The binder covered a surface of a bacterial PemK/MazF family toxin, from a type II toxin-antitoxin system, where a helix bearing hydrophobic side chains lies beside loops rich in lysine and arginine. A 75-residue minibinder, it laid two helices across this site, meeting leucines with nonpolar groups and positive charges with acidic ones. All structures and binding effects here were predicted by a model, and none was measured in an experiment.

The target sequence: MALTFHPGPGTILMCDFSSGFKAPEMVKTRPVIVISPKRKRCSKLCTVVAISTAPPISVENWHYLIPKASMPQIQRFQVNDSWLKGDMIYRVSFVRLDLIRIGKDRDTGKRLYFKQRLGREQMRSVYSCVLHSLNLSHLPPHL

The starting binder, which was the initial running best: QYIPPEKAAIIFRLNREFGSRIADFQDRQRGEEPPEEGETEEDRAADVEQADLALRMWRILGIHLAEIRRARANQ

This is the structural model for those sequences.
Amino acid sequence: MALTFHPGPGTILMCDFSSGFKAPEMVKTRPVIVISPKRKRCSKLCTVVAISTAPPISVENWHYLIPKASMPQIQRFQVNDSWLKGDMIYRVSFVRLDLIRIGKDRDTGKRLYFKQRLGREQMRSVYSCVLHSLNLSHLPPHL
Amino acid sequence: QYIPPEKAAIIFRLNREFGSRIADFQDRQRGEEPPEEGETEEDRAADVEQADLALRMWRILGIHLAEIRRARANQ
Repeated sequence: MALTFHPGPGTILMCDFSSGFKAPEMVKTRPVIVISPKRKRCSKLCTVVAISTAPPISVENWHYLIPKASMPQIQRFQVNDSWLKGDMIYRVSFVRLDLIRIGKDRDTGKRLYFKQRLGREQMRSVYSCVLHSLNLSHLPPHL
Repeated sequence: QYIPPEKAAIIFRLNREFGSRIADFQDRQRGEEPPEEGETEEDRAADVEQADLALRMWRILGIHLAEIRRARANQ
């Protein structure tokens, strides 16, 4: 389901990277976390960081294992670990972003979407990873 | 010693993005900001809960950017 509003920080979405990106850039539809704050004037762009279900070959200080309880409660995210890749930072148009379907309301037949946002302390970890990836490893203690 | 230009560009953009949060926070405190289309009460509560992180990101990136600007001006 396409976005009709500016997502807040910590929102987990699917992002379509299949157009305009080339390997080793992200080139598939992948889960992402929104890290940019909402704005008064919506430019219909936000900054996201990629999530991968493939474990990193070597865990670096810009990697964060997202608890499965914080991911959508569907097989895709419960069978595999979800790793935030703090070095994979993208500014994307809302047209690339979709809500993640988690089921259907049995009483109404209405599609259900994942809307839980990462909590404050989890976002502190996400921002720490981003700072590490930007050669700013001395800054996370000040978050 | 120097941050690569592509990373510096991201840092500048992030600093601007987090800087917009200050104006939004002040408007919400005064109750002047209308809800955006599709914004829920849960979204507004989460924004309040995380407001200090946005301020901290803005502050720390801003201080570091001043250091980068001074270093480039001295070359």

The first mutant changed glutamate 37 to aspartate in the binder's connecting loop and ranked about level with the start. Glutamate had only grazed the target's Thr4 and Phe5, whereas aspartate formed a salt bridge with its Arg41. The new charge pair brought no evident benefit, and the substitution was not kept.

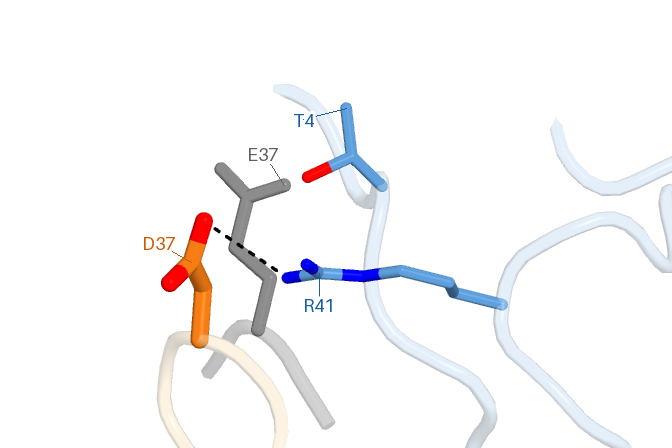
Glutamate 37 to aspartate, with the old side chain in gray, the new one in orange, and the target's Thr4 and Arg41 in blue. Throughout, dashed lines are the polar contacts of just the one model drawn; only those that persist from model to model count as bonds in the text.

Changing aspartate 52 to glutamate, in the second helix, left predicted binding much the same. Either acid paired with the target's Arg120. Nearby, binder Gln50 and Leu53 lost their packing against that arginine, while Leu53 reached target Leu143.

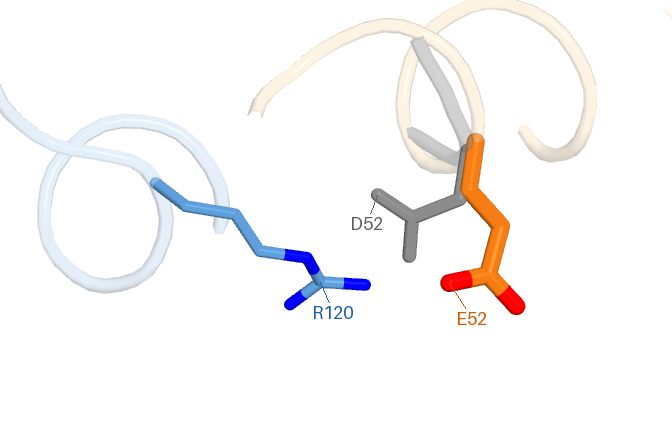
Aspartate 52 to glutamate, beside the target's Arg120.

In the first helix, leucine 14 to phenylalanine ranked neither higher nor lower. The ring rested against the target's Ile35 and Thr47, which leucine had hardly reached. Among other shifts, binder Lys7 and Glu17 lost hydrogen bonds to target Asn135 and Thr47, so gains and losses may have cancelled.

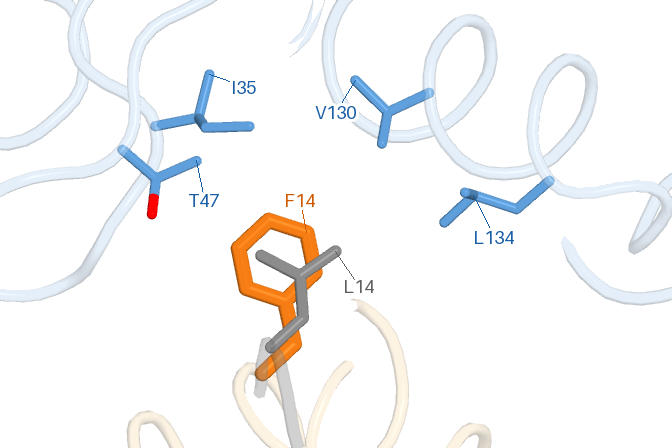
Leucine 14 to phenylalanine, among the target's Ile35, Thr47, Val130 and Leu134.

The mutant taking alanine 46 to lysine, in the second helix, matched the running best in silico. Both side chains lay against the target's Arg117, and lysine found no acidic partner on the target.

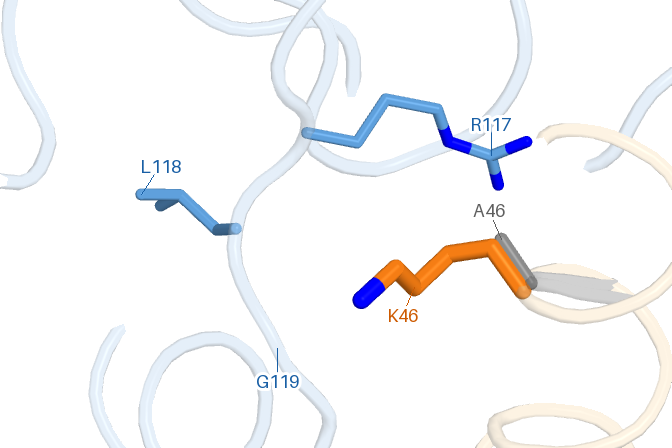
Alanine 46 to lysine, with the target's Arg117, Leu118 and Gly119.

Further along that helix, arginine 56 to isoleucine was predicted to bind about equally well. Isoleucine kept the contact with target Leu143 but could not make arginine's hydrogen bonds to the backbone of target His142 and Leu143. It also removed a positive charge near the target's Arg120, which may have offset the loss.

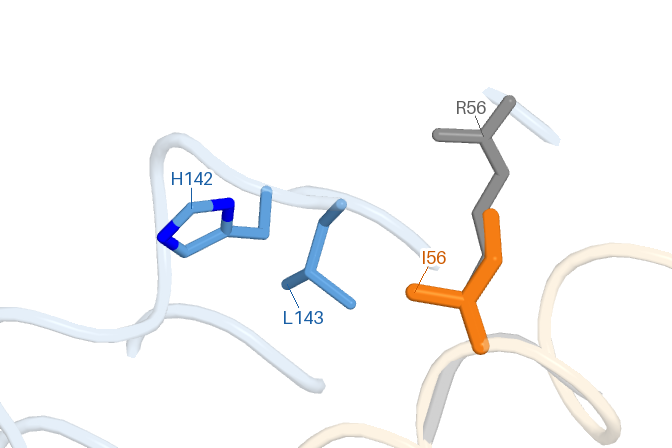
Arginine 56 to isoleucine, next to the target's His142 and Leu143.

Changing arginine 21 to glycine, in the first helix, gave a mutant that ranked far higher than the start. Arginine had leaned on the target's Pro37, while glycine only brushed the loop from Pro37 to Arg39. The gains came elsewhere: binder Leu14 packed against target Thr47, binder Glu17 met target Ser36, and binder Asp24 hydrogen-bonded to the backbone of target Lys40. Glycine usually costs a helix some stability, but removing a bulky positive side chain probably let this one settle closer to a positively charged loop. This mutant became the running best.

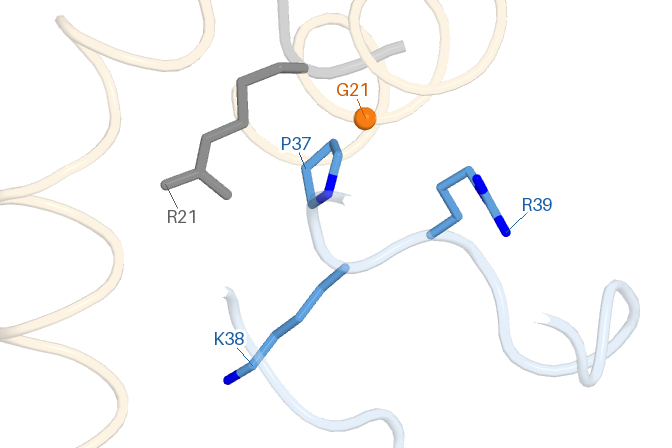
Arginine 21 to glycine, facing the target's Pro37, Lys38 and Arg39.

On that background, serine 20 to glutamate made no real difference to the ranking. This first-helix position already touched the target's Arg39, and glutamate added a salt bridge to it. Binder Asp24 lost its packing against target Lys40, however, perhaps an even trade.

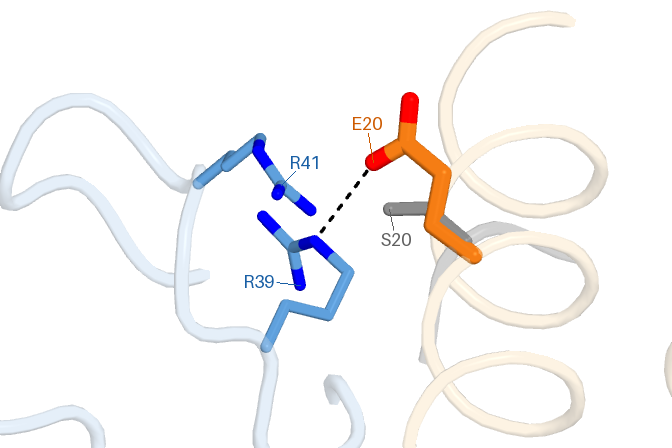
Serine 20 to glutamate, with the target's Arg39 and Arg41.

With isoleucine 60 changed to valine in the second helix, the design was expected to be about as strong a binder as before. Valine is one carbon smaller, yet it still reached the target's Leu139, His142 and Leu143, apparently covering this patch adequately.

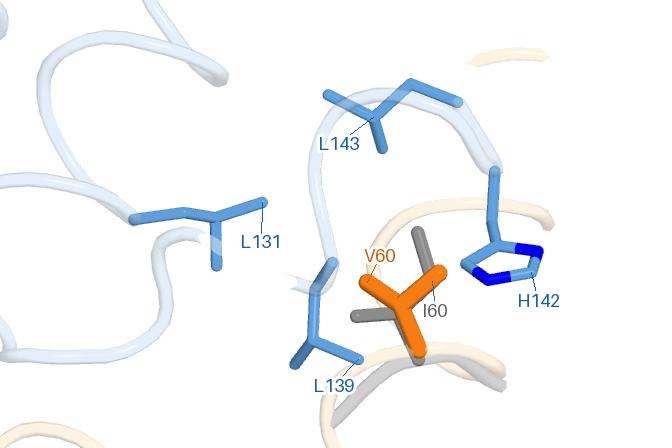
Isoleucine 60 to valine, among the target's Leu131, Leu139, His142 and Leu143.

At the binder's N-terminus, glutamine 1 to phenylalanine ranked alongside the running best. Glutamine had skimmed the target's Asn135 and His138, and the ring instead settled on its Leu136. Binder His64 meanwhile left that leucine and hydrogen-bonded to target His138, so the leucine may simply have exchanged partners.

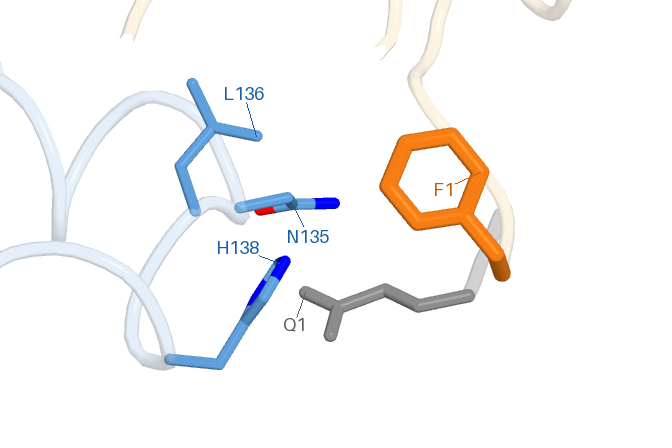
Glutamine 1 to phenylalanine, near the target's Asn135, Leu136 and His138.

Shortening glutamate 36 to aspartate had little effect on predicted binding. Both versions of this loop residue lay against the target's Phe5, a contact that did not seem to need the longer side chain.

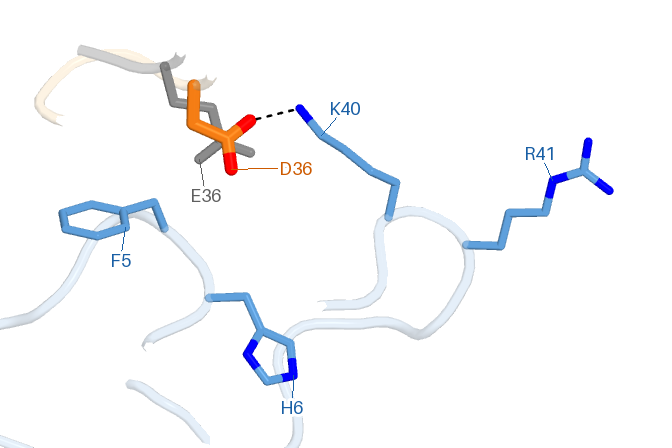
Glutamate 36 to aspartate, with the target's Phe5, His6, Lys40 and Arg41.

Glutamine 50 to methionine, in the second helix, performed on a par with the running best in silico. Methionine gave up a hydrogen bond to the backbone of target Leu118, kept the packing against target Arg120 and Met123, and added their neighbour Gly119. Binder Asp43 also lost its salt bridge to target Lys38. Glutamine stayed.

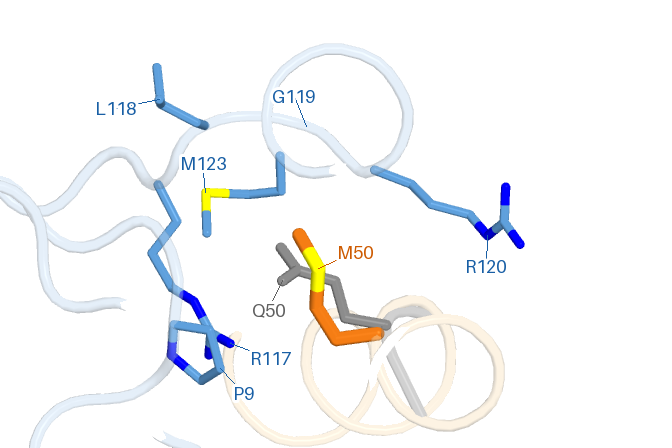
Glutamine 50 to methionine, beside the target's Leu118, Gly119, Arg120 and Met123.

Changing histidine 64 to alanine, later in the second helix, produced a mutant predicted to bind better. Alanine preserved the contact with the target's Leu136, and binder Glu67, a turn further on, now packed against and hydrogen-bonded to target His138. A methyl group seems to have been enough for the leucine, and removing the ring may have made room for the new pairing. Ala64 joined Gly21 in the running best.

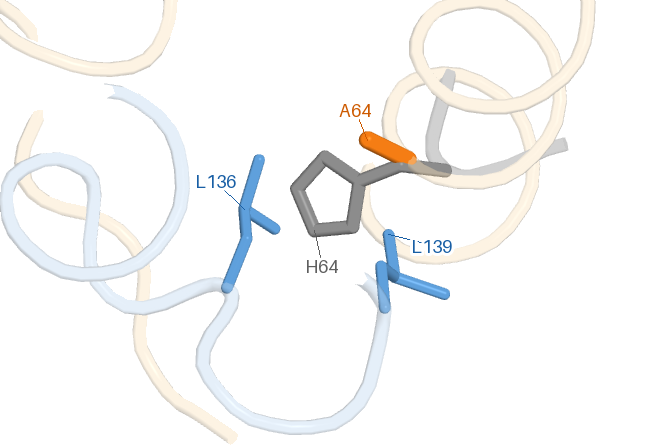
Histidine 64 to alanine, with the target's Leu136 and Leu139.

Back in the first helix, phenylalanine 18 to aspartate ranked far worse. The ring had packed against the target's Pro37 and Tyr127, whereas aspartate made only glancing contact with its Arg39. Other contacts along the helix shifted too, with binder Ile10 and Arg13 losing their hold on target Ile89 and Arg91. A short, charged group probably could neither fill the ring's place nor make up for shedding water there. Phenylalanine was retained.

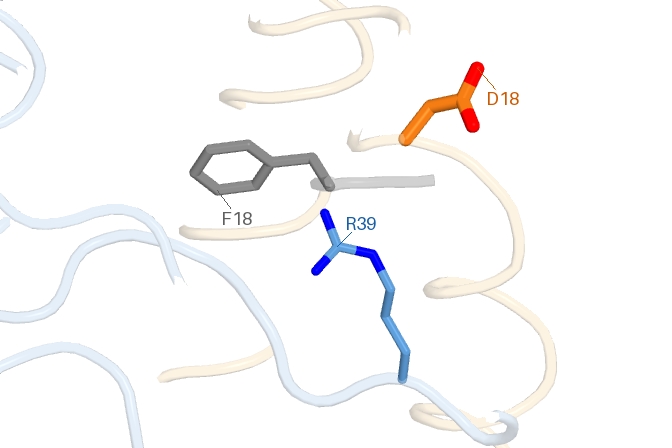
Phenylalanine 18 to aspartate, with the old binder overlaid on the new pose and the target's Arg39 shown.

Changing phenylalanine 18 to tyrosine left the ranking essentially unchanged. The ring still met target Pro37, and the side chain hydrogen-bonded to target Tyr127 and the backbone of target Ile35, while binder Met57 lost contact with target Leu131. Taken with the aspartate result, this suggested that the ring mattered more than added polar bonds.

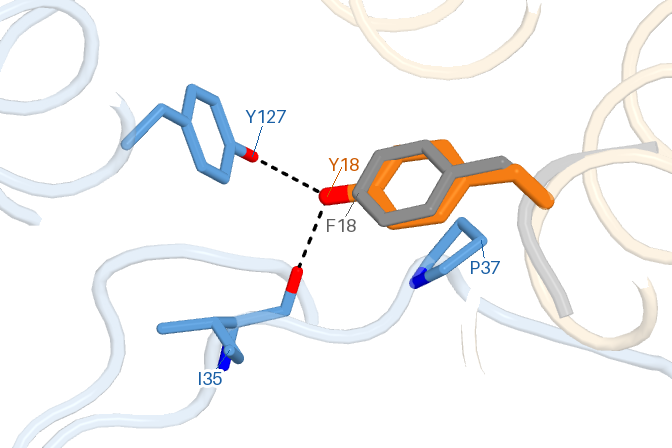
Phenylalanine 18 to tyrosine, among the target's Ile35, Pro37 and Tyr127.

Glutamine 50 to methionine came up again, now alongside Ala64, and was predicted to bind about as well as the running best. As before, it traded the backbone hydrogen bond at target Leu118 for packing against target Gly119, and it was not carried forward.

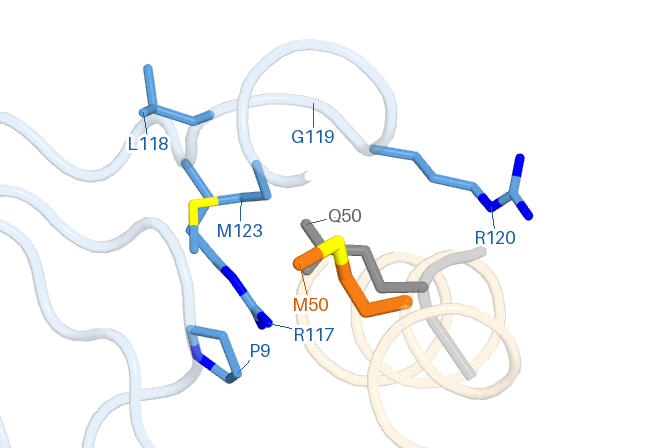
Glutamine 50 to methionine, shown with the target's Leu118, Gly119, Arg120 and Met123.

The mutant with arginine 56 changed to serine ranked about the same as the running best. Serine still touched target Leu143, losing both the hydrogen bond to its backbone and the like charge near target Arg120. As with isoleucine at this position, those effects may have balanced.

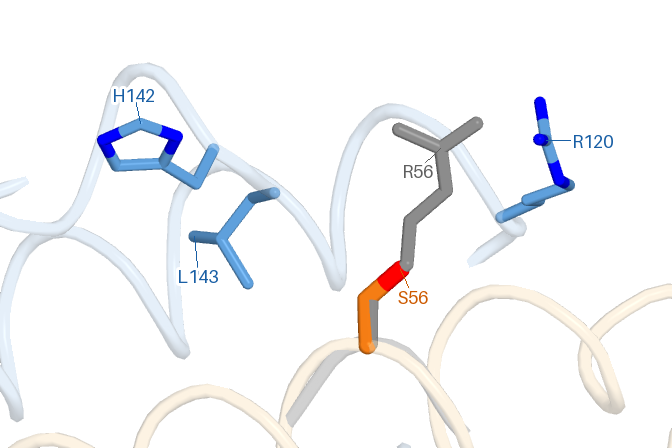
Arginine 56 to serine, near the target's Arg120, His142 and Leu143.

The best design overall carried arginine 21 to glycine and histidine 64 to alanine. It ranked far higher than the start, and its interface was predicted with confidence.

Its sequence: QYIPPEKAAIIFRLNREFGSGIADFQDRQRGEEPPEEGETEEDRAADVEQADLALRMWRILGIALAEIRRARANQ

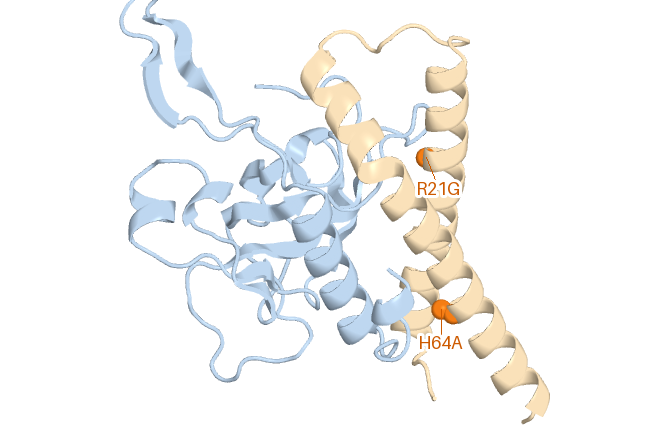
The whole final complex, with the target in pale blue, the binder in pale orange and the substituted positions as orange spheres.

For this target, the predictions favored an aromatic ring at binder position 18, either phenylalanine or tyrosine, against the target's Pro37 and Tyr127. They also favored small residues at positions 21 and 64, where glycine faced the target's basic loop and alanine met its Leu136.

The modelled interface also rested on positions that were never varied, so their importance is inferred from contacts alone. Hydrophobic binder residues Ile10, Ile11, Leu53 and Met57 covered the target's Met123, Tyr127, Leu131 and Leu134. Acidic binder residues Glu17, Asp43 and Asp47 paired with the target's Lys38, Arg39, Arg91 and Arg117.

Binder positions 50, 52, 56 and 60 tolerated the alternatives tried, and extra salt bridges at 20 or 37 brought no predicted gain. The choices to avoid were aspartate in place of the ring at 18, and bulky side chains such as arginine at 21 or histidine at 64, where they may keep neighbouring residues from reaching the target.